Researcher: An arginine near the target's N terminus meets both chains of this antibody Fv. The target is a bacterial nucleotidyltransferase domain-containing protein: MFGLERGDIDAIVEILRRHREIEKALIFGSRAKGSFKNGSDVDIALEGNAVTDGIASHVGSLLNDETMMPYKFDVLNFNTITNPDLVDHIHRVGIVFYERV

The starting Fv is: VH: EVQLQESGPSLVKPSQTLSLTCSVTGDSIYSPDASWIRKFPGNKLEYMGYILSPEVIAYHPSLKSRISITRDTSKNQYYLQLNSVTTEDTATYYCASLAYEVWGAGTTVTVSS VL: DIVLTQSPATLSVTPGDSVSLSCRASQSINGYLHWYQQKSHESPRLLIKYATQRLSGIPSRFSGSGSGTDFTLSINSVETEDFGMYFCQQDKSEITTFGGGTKLEIK

This is the structural model for those sequences.
């Protein structure tokens, strides 16, 4: 799924659920489109009224520095994206893989 | 703390559809994800499939033609349907969270005439 | 299809003994290997994730080692509550698989 191992998906979800502010998470970019290469970044957008840039940065640090996963993660706070083309891209191709109830 | 509990029939006839429900209770901050696993007589475990979202679902290849895993987030419930059952589907069925740290108690289903 | 082969199928020991349980994968699973304990009439309990990471609340006498294809669960000084079934699981593939289990029983 997304060119990731199942254990990678499990590790990502475990980190996301530690943060109550995160209501949804989407994979976007090449891994959502299926056009990725082995070295492609893992692009994640976080949604939630209480999500801050600090939370997105902390999640990014955990994923990049505190797991055994070989990927580079790029974690964005959807609330603060100003580029309308990026917002449109995420809406068109983003795949929800985490949703808090 | 989060708890998972399976429910459904304990006896199903061959060729019918097995339908099970996994109910999630406790702290509502838990992500609505679930896996279904079954344990056959003789202690063999088989992973059946999982759901992360309506767009992210995966099934064991041997079951893909007759399995369906769905969810209802408004009820905090996950569902397993297994069509065209045979006696070989007799097992204890578990739901579990994605990281497998929380499991339900299991429900034993016998497929018999 | 990644096959996990656990050995021995049954291991009979006296409390206080130290034991090692083997799990071998049919192809490399890197470190995507997890260990479970299941006692009679209970649900499986996750002990070790990613080959070596003991979960909180799991006694320090449990440890995991290995990578690639050969993995070991070690129990230092078995206690009476440790008897039961032990399973390994891989999640390198999208659909995970389990080993056939090792029964740890009192001698």
């Amino acid at each position: 799924m997304f060119g990731l191992e199942r254990g990678d998906i499990d590790a990502i979800v475990e980190i996301l659920r530690r943060h109550r502010e995160i209501e949804k998470a989407l994979i976007f970019g090449s891994r959502a489109k299926g056009s990725f290469k082995n070295g492609s970044d893992v692009d994640i957008a976080l949604e939630g009224n209480a999500v801050t840039d600090g939370i997105a940065s902390h999640v990014g640090s955990l994923l990049n520095d505190e797991t055994m996963m070989p990927y580079k993660f790029d974690v964005l706070n959807f609330n603060t994206i100003t580029n309308p083309d990026l917002v449109d891209h995420i809406h068109r191709v983003g795949i929800v893989f985490y949703e808090r109830v | 703390e989060v708890q998972l509990q399976e429910s459904g029939p304990s006896l199903v006839k061959p060729s019918q559809t097995l339908s099970l429900t996994c109910s999630v209770t406790g702290d509502s901050i838990y992500s609505p994800d679930a896996s279904w696993i079954r344990k056959f007589p003789g202690n063999k475990l088989e992973y059946m499939g999982y759901i992360l979202s309506p767009e992210v679902i995966a099934y064991h290849p041997s079951l893909k033609s007759r399995i369906s895993i769905t969810r209802d987030t408004s009820k905090n419930q996950y569902y397993l349907q297994l069509n065209s059952v045979t006696t070989e589907d007799t097992a204890t069925y578990y739901c579990a969270s994605l990281a497998y740290e929380v499991w339900g108690a299991g429900t034993t289903v016998t497929v018999s005439s | 299809d990644i096959v996990l082969t656990q050995s021995p199928a049954t291991l009979s020991v006296t409390p206080g003994d130290s034991v090692s349980l083997s799990c071998r994968a049919s192809q490399s699973i890197n470190g995507y290997l997890h260990w479970y304990q299941q006692k009679s009439h209970e649900s499986p309990r996750l002990l070790i994730k990613y080959a070596t990471q003991r979960l909180s609340g799991i006694p320090s006498r449990f440890s995991g080692s290995g990578s690639g294809t050969d993995f070991t669960l070690s129990i230092n000084s078995v206690e009476t509550e440790d008897f039961g079934m032990y399973f390994c699981q891989q999640d390198k593939s999208e659909i995970t698989t389990f080993g056939g289990g090792t029964k740890l029983e009192i001698k």

Modeller: That is R6. All structures and outcomes here are predictions, not measurements. HC and LC mark the antibody's heavy and light chains, each numbered sequentially; unprefixed residues are the target's.

Researcher: The first trial is HC I29D/Y50Q/L98W. HC I29's backbone hydrogen-bonds to R100, HC Y50 contacts R6, and HC L98 lies against D10 and V13. Tighter or looser?

Modeller: Looser than the start, as predicted. No reliable pose emerges, so contacts cannot explain why.

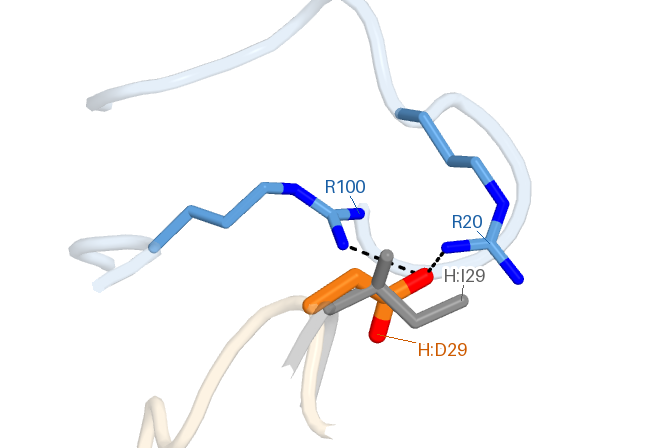
HC I29D near R20 and R100, with old side chains gray, new ones orange and target residues blue. Dashes in these pictures mark polar contacts in a single prediction; a bond that most other predictions lack is treated as absent in the text.

Researcher: Take HC D33W/E55W with LC K92N. HC D33 grazes V13 and R17, HC E55 contacts I95 and bonds to V96's backbone, and LC K92 salt-bridges E5. Better, worse or tie?

Modeller: Far worse in the prediction, with no dependable pose. Removing those polar partners of V96 and E5 may contribute.

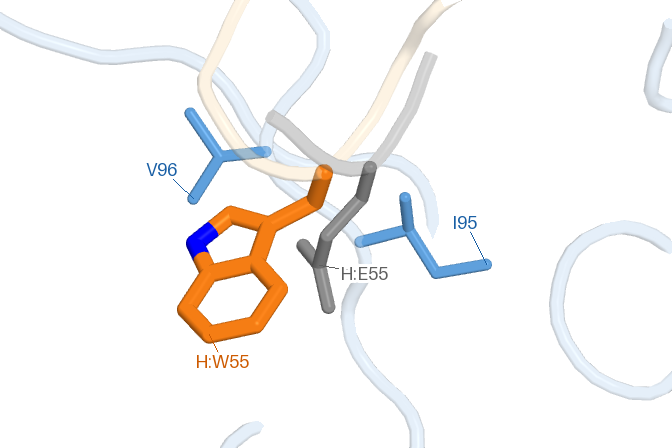
HC E55W with I95 and V96.

Researcher: In HC S31V/P32F with LC T96E, the serine contacts Y98, the proline E99 through V101, and the threonine brushes R6. Any benefit?

Modeller: None; a large predicted liability. The binding geometry is uncertain, leaving the cause open.

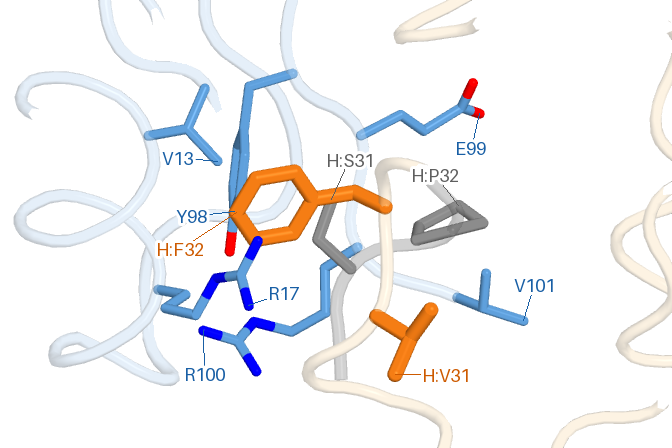
HC S31V/P32F overlaid on the earlier pose, near Y98 through V101.

Researcher: Consider HC A99F with LC K49R/D91I. HC A99 has no stable contact, LC K49 salt-bridges E14, and LC D91 contacts R6 and G7, close to D10. Tighter or looser?

Modeller: Predicted to be much tighter, making this the incumbent, our best so far. HC F99 covers D10 and V13, LC I91 keeps a backbone hydrogen bond to G7, and LC R49 only grazes E14. Added packing and less repulsion from D10 probably help, though neither is isolated.

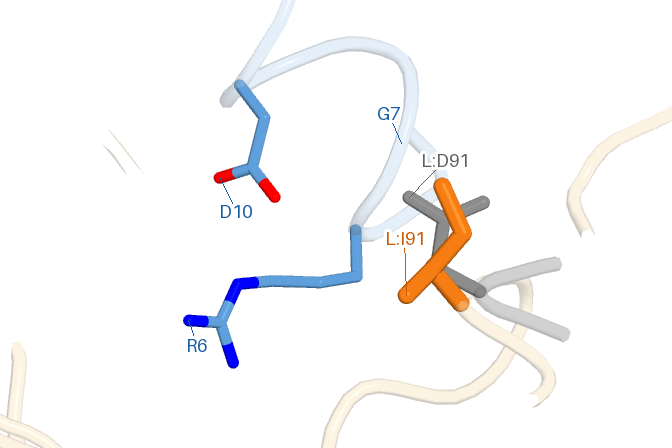
LC D91I with R6, G7 and D10.

Researcher: Next is HC S53Y/E55D with LC R49K. Both HC residues hydrogen-bond to V96's backbone, and LC R49 skims E14. Better, worse or tie?

Modeller: Worse, by prediction. LC K49 regains its salt bridge, but HC Y53 rests on V96 and E99 without the hydrogen bond, and the shorter HC D55 loses steady contact. This strand's backbone probably needs well-placed polar partners.

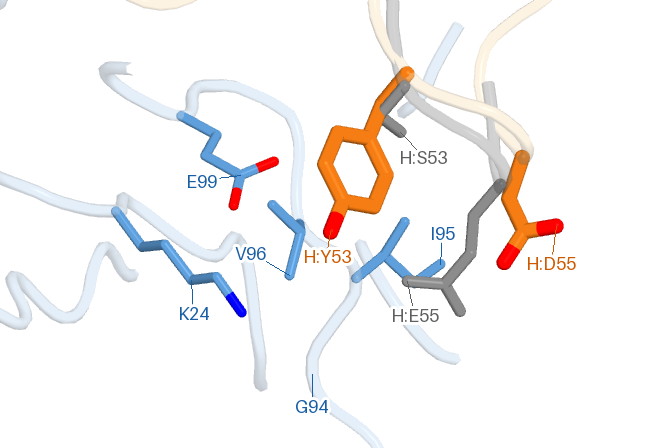
HC S53Y/E55D with I95, V96 and E99.

Researcher: Any benefit from HC Y30W/P32Y/F99Y? HC Y30 brushes Y98, R100 and V101, HC P32 contacts E99 and V101, and HC F99 covers D10 and V13.

Modeller: No predicted benefit or harm, so the incumbent stays. HC W30 gains packing and a backbone bond to V101, HC Y32 loses E99, and HC Y99 trades D10 for Y98 and R17. These changes may cancel.

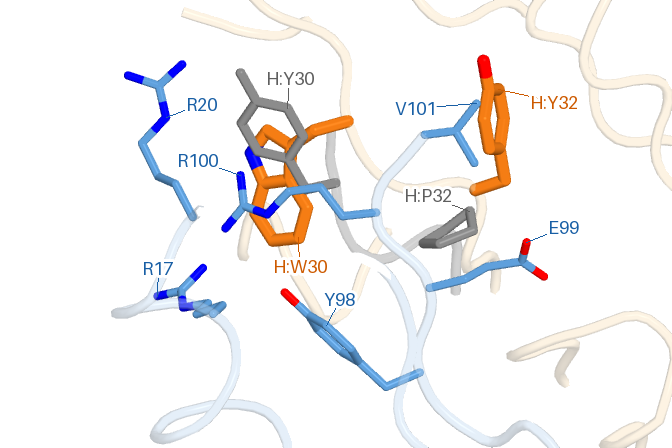
HC Y30W/P32Y with R17 and Y98 through V101.

Researcher: In HC Y30Q/Y50R/V56Y, HC Y30 skims the target's C terminus, HC Y50 contacts M1, and HC V56 grazes F2, I95 and V96. Tighter or looser?

Modeller: Predicted tighter, and all three mutations carry forward. HC R50 salt-bridges D10 despite lying against the positive R6, HC Y56 packs against M1, F2 and I9, and HC Q30 stays peripheral. Charge pairing and fuller hydrophobic contact plausibly share the credit.

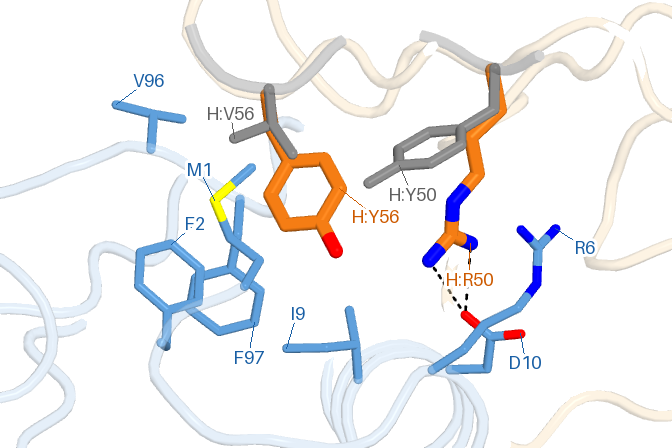
HC Y50R/V56Y with M1, F2, R6, I9 and D10.

Researcher: Take HC S35T/R50Y with LC N30D. HC S35 brushes R6, HC R50 pairs with D10, and LC N30 grazes E5. Better, worse or tie?

Modeller: Far worse, as modelled. HC T35 hydrogen-bonds to R6 and HC Y50 lies against it, but HC Y47 loses its bond there, and LC D30 makes no lasting contact. Losing the D10 salt bridge is a likely cost.

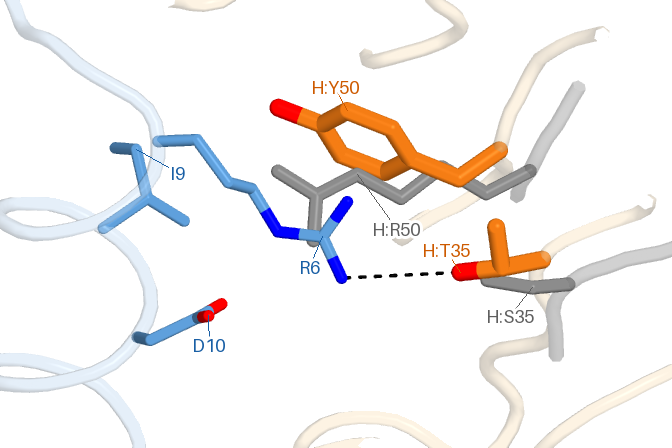
HC S35T/R50Y with R6, I9 and D10.

Researcher: Any benefit from HC R50K/Y56S with LC Y50N? HC R50 pairs with D10, HC Y56 covers M1, F2 and I9, and LC Y50 bonds to G7's backbone.

Modeller: None; a major predicted liability, without a trustworthy pose. Lysine keeps the charge, but shrinking two aromatics may sacrifice too much packing.

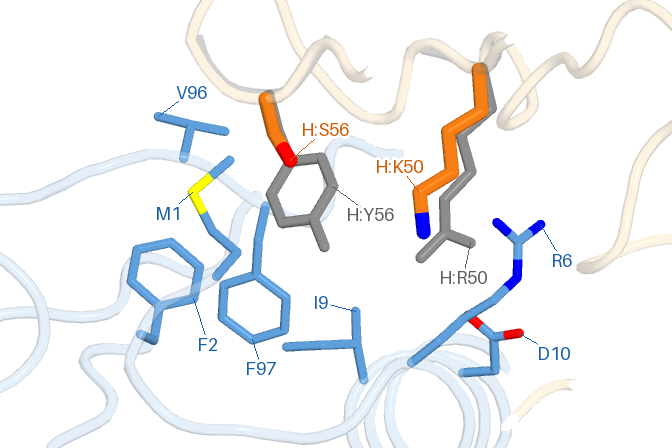
HC R50K/Y56S overlaid on the earlier pose, near M1, F2, R6 and D10.

Researcher: Consider HC L98T with LC R49K/I91L. HC L98 now grazes R17, LC R49 salt-bridges E14, and LC I91 contacts R6 and G7. Tighter or looser?

Modeller: Tighter in the prediction, so this becomes the incumbent. HC T98 hydrogen-bonds to R6, both LC replacements preserve their contacts, and LC Y50 switches its bond from G7 to E14. Threonine's hydroxyl may suit the arginine, but its contribution is not isolated.

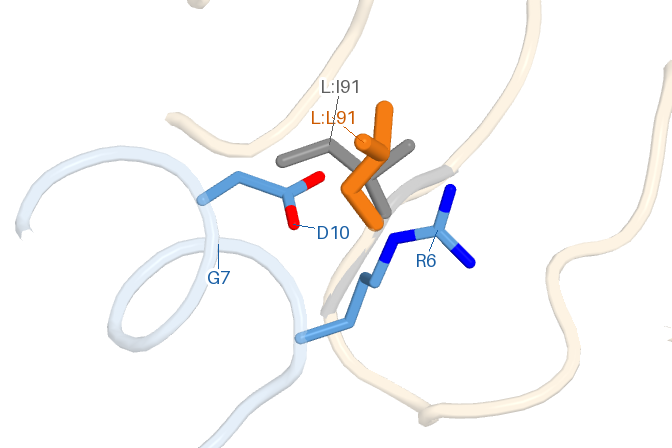
LC I91L with R6, G7 and D10.

Researcher: In HC L52I/S53T/F99Y, the leucine skims I9 and F97, the serine bonds to V96, and the phenylalanine spans D10, V13, E14 and R17. Better, worse or tie?

Modeller: A predicted tie; the incumbent stays. HC I52 remains marginal, HC T53 keeps the V96 bond, and HC Y99 bonds to D10. Hydrogen bonds lost elsewhere, to R100 and E14, may offset any gain.

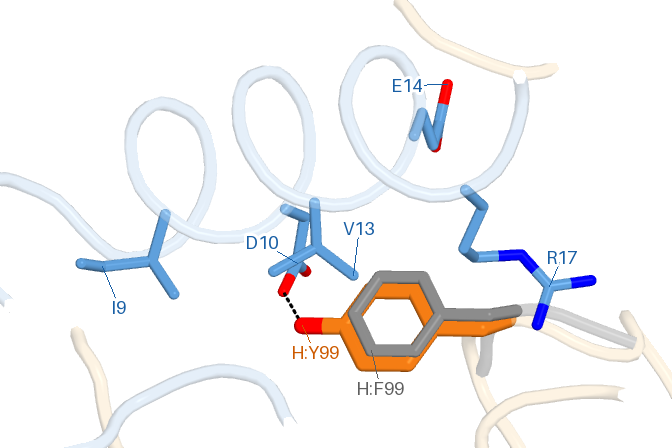
HC F99Y with D10, V13, E14 and R17.

Researcher: Any benefit from HC F99L with LC K49R/K92R? HC F99 lies along the target helix, while the lysines pair with E14 and E5 respectively.

Modeller: None; a predicted liability. The arginines keep those salt bridges, but LC R49 approaches the positive R17. HC L99 loses V13 and the backbone bond to R17. Reduced helix coverage or repulsion could be responsible.

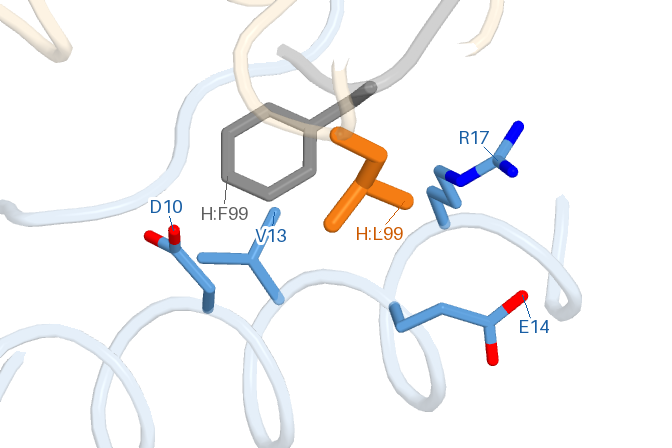
HC F99L with D10, V13, E14 and R17.

Researcher: Next is HC R50G/I57V with LC L91I. HC R50 contacts R6 and D10, HC I57 brushes M1, and LC L91 meets R6 and G7. Tighter or looser?

Modeller: Predicted much looser. Neither HC replacement holds a contact, and LC I91 keeps only its G7 backbone bond. Earlier incumbents carried that isoleucine, so losing the arginine seems the likelier cause.

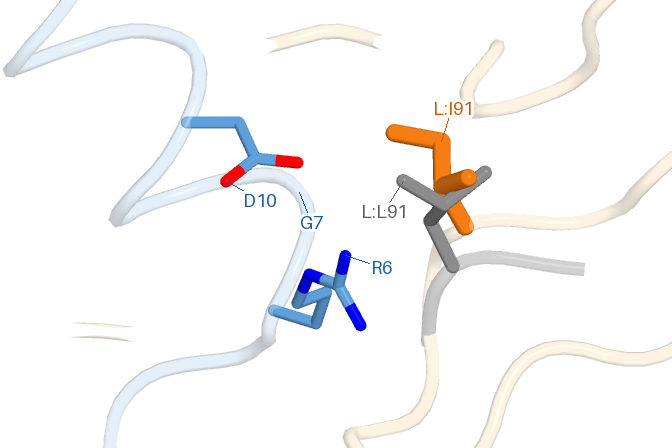
LC L91I with R6, G7 and D10.

Researcher: Take HC R50I/F99D with LC L91W. Both HC residues contact D10, and LC L91 rests against R6. Better, worse or tie?

Modeller: Far worse by prediction, and the pose is unresolved. Removing D10's positive partner while adding an acid nearby is plausibly costly, and tryptophan may crowd R6.

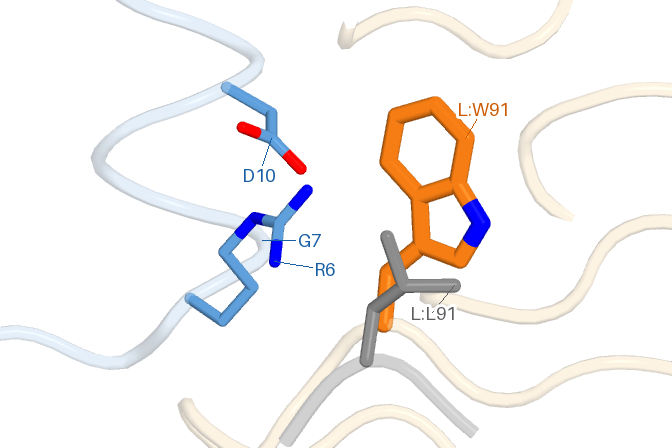
LC L91W with R6, G7 and D10.

Researcher: Any benefit from HC S31A/P32E with LC Y32M? HC S31 grazes V101, HC P32 contacts Y98, and LC Y32 covers E5, G7 and D8, hydrogen-bonding to D8.

Modeller: None; a large predicted liability, with a shifted pose. HC E32 salt-bridges R17 and R100, but HC A31 disengages and LC M32 merely brushes G7. The new charge pairs apparently cannot compensate for the lost contacts.

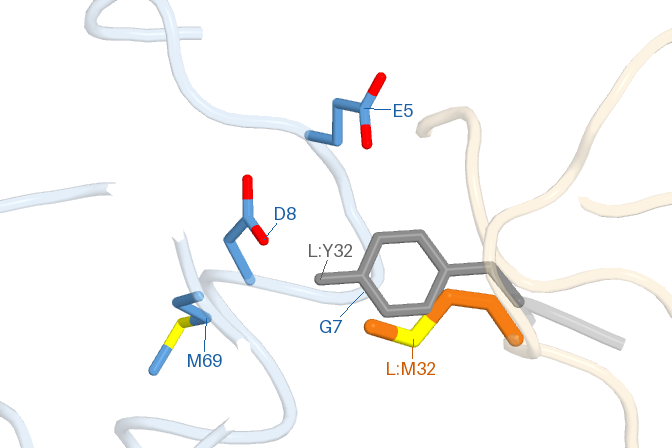
LC Y32M with E5, G7 and D8.

Researcher: Consider HC R50Y/Y56V with LC L91D. HC R50 pairs with D10, HC Y56 covers M1, F2 and F97, and LC L91 contacts R6 and G7. Tighter or looser?

Modeller: Much looser, as computed. HC V56 keeps the same partners and HC Y50 still meets R6, but D10 loses its salt bridge and faces the negative LC D91. That suggests an electrostatic penalty.

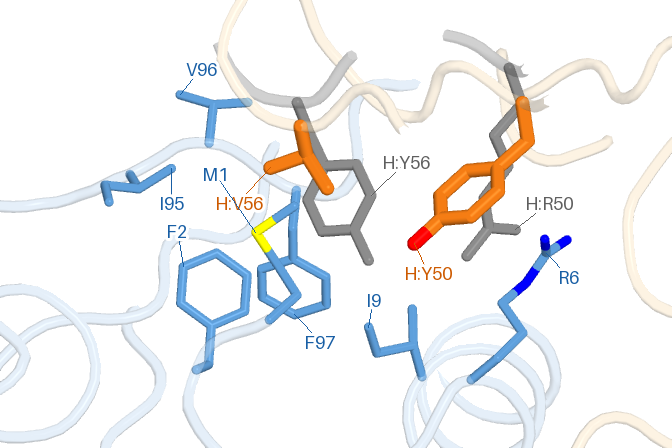
HC R50Y/Y56V with M1, F2, R6 and F97.

Researcher: Which design is best overall?

Modeller: The incumbent from the tenth trial, predicted to be far better than the start. It carries HC Y30Q/Y50R/V56Y/L98T/A99F and LC D91L, with LC K49 restored: VH: EVQLQESGPSLVKPSQTLSLTCSVTGDSIQSPDASWIRKFPGNKLEYMGRILSPEYIAYHPSLKSRISITRDTSKNQYYLQLNSVTTEDTATYYCASTFYEVWGAGTTVTVSS VL: DIVLTQSPATLSVTPGDSVSLSCRASQSINGYLHWYQQKSHESPRLLIKYATQRLSGIPSRFSGSGSGTDFTLSINSVETEDFGMYFCQQLKSEITTFGGGTKLEIK

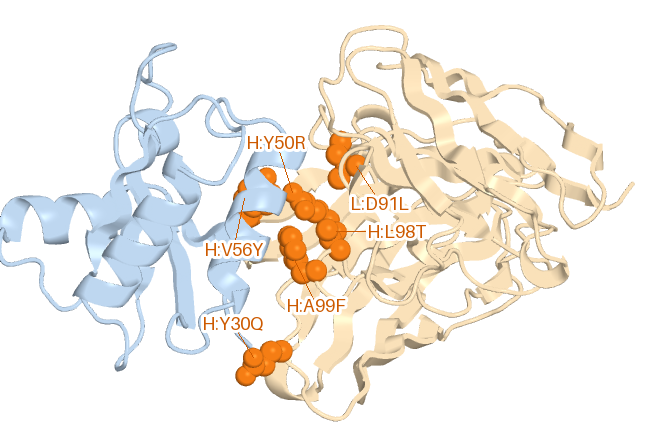
The final complex, with the target pale blue, the binder pale orange and side chains differing from the start as orange spheres.

Researcher: What does this target want from a binder?

Modeller: The mutations came in groups, so individual preferences are inferences. Around R6 and D10, the predictions favor arginine at HC 50, a small hydroxyl-bearing side chain at HC 98, and leucine or isoleucine at LC 91. They favor aromatics at HC 99 along the helix, at HC 56 over M1, F2 and F97, and at LC 32, where tyrosine also bonds to D8. HC S53 and HC E55 supply hydrogen bonds to V96's backbone, while LC K49 and LC K92 complement E14 and E5.

The predictions argue against acids near D10, replacing HC R50, shrinking those aromatics, or giving up the bonds to V96.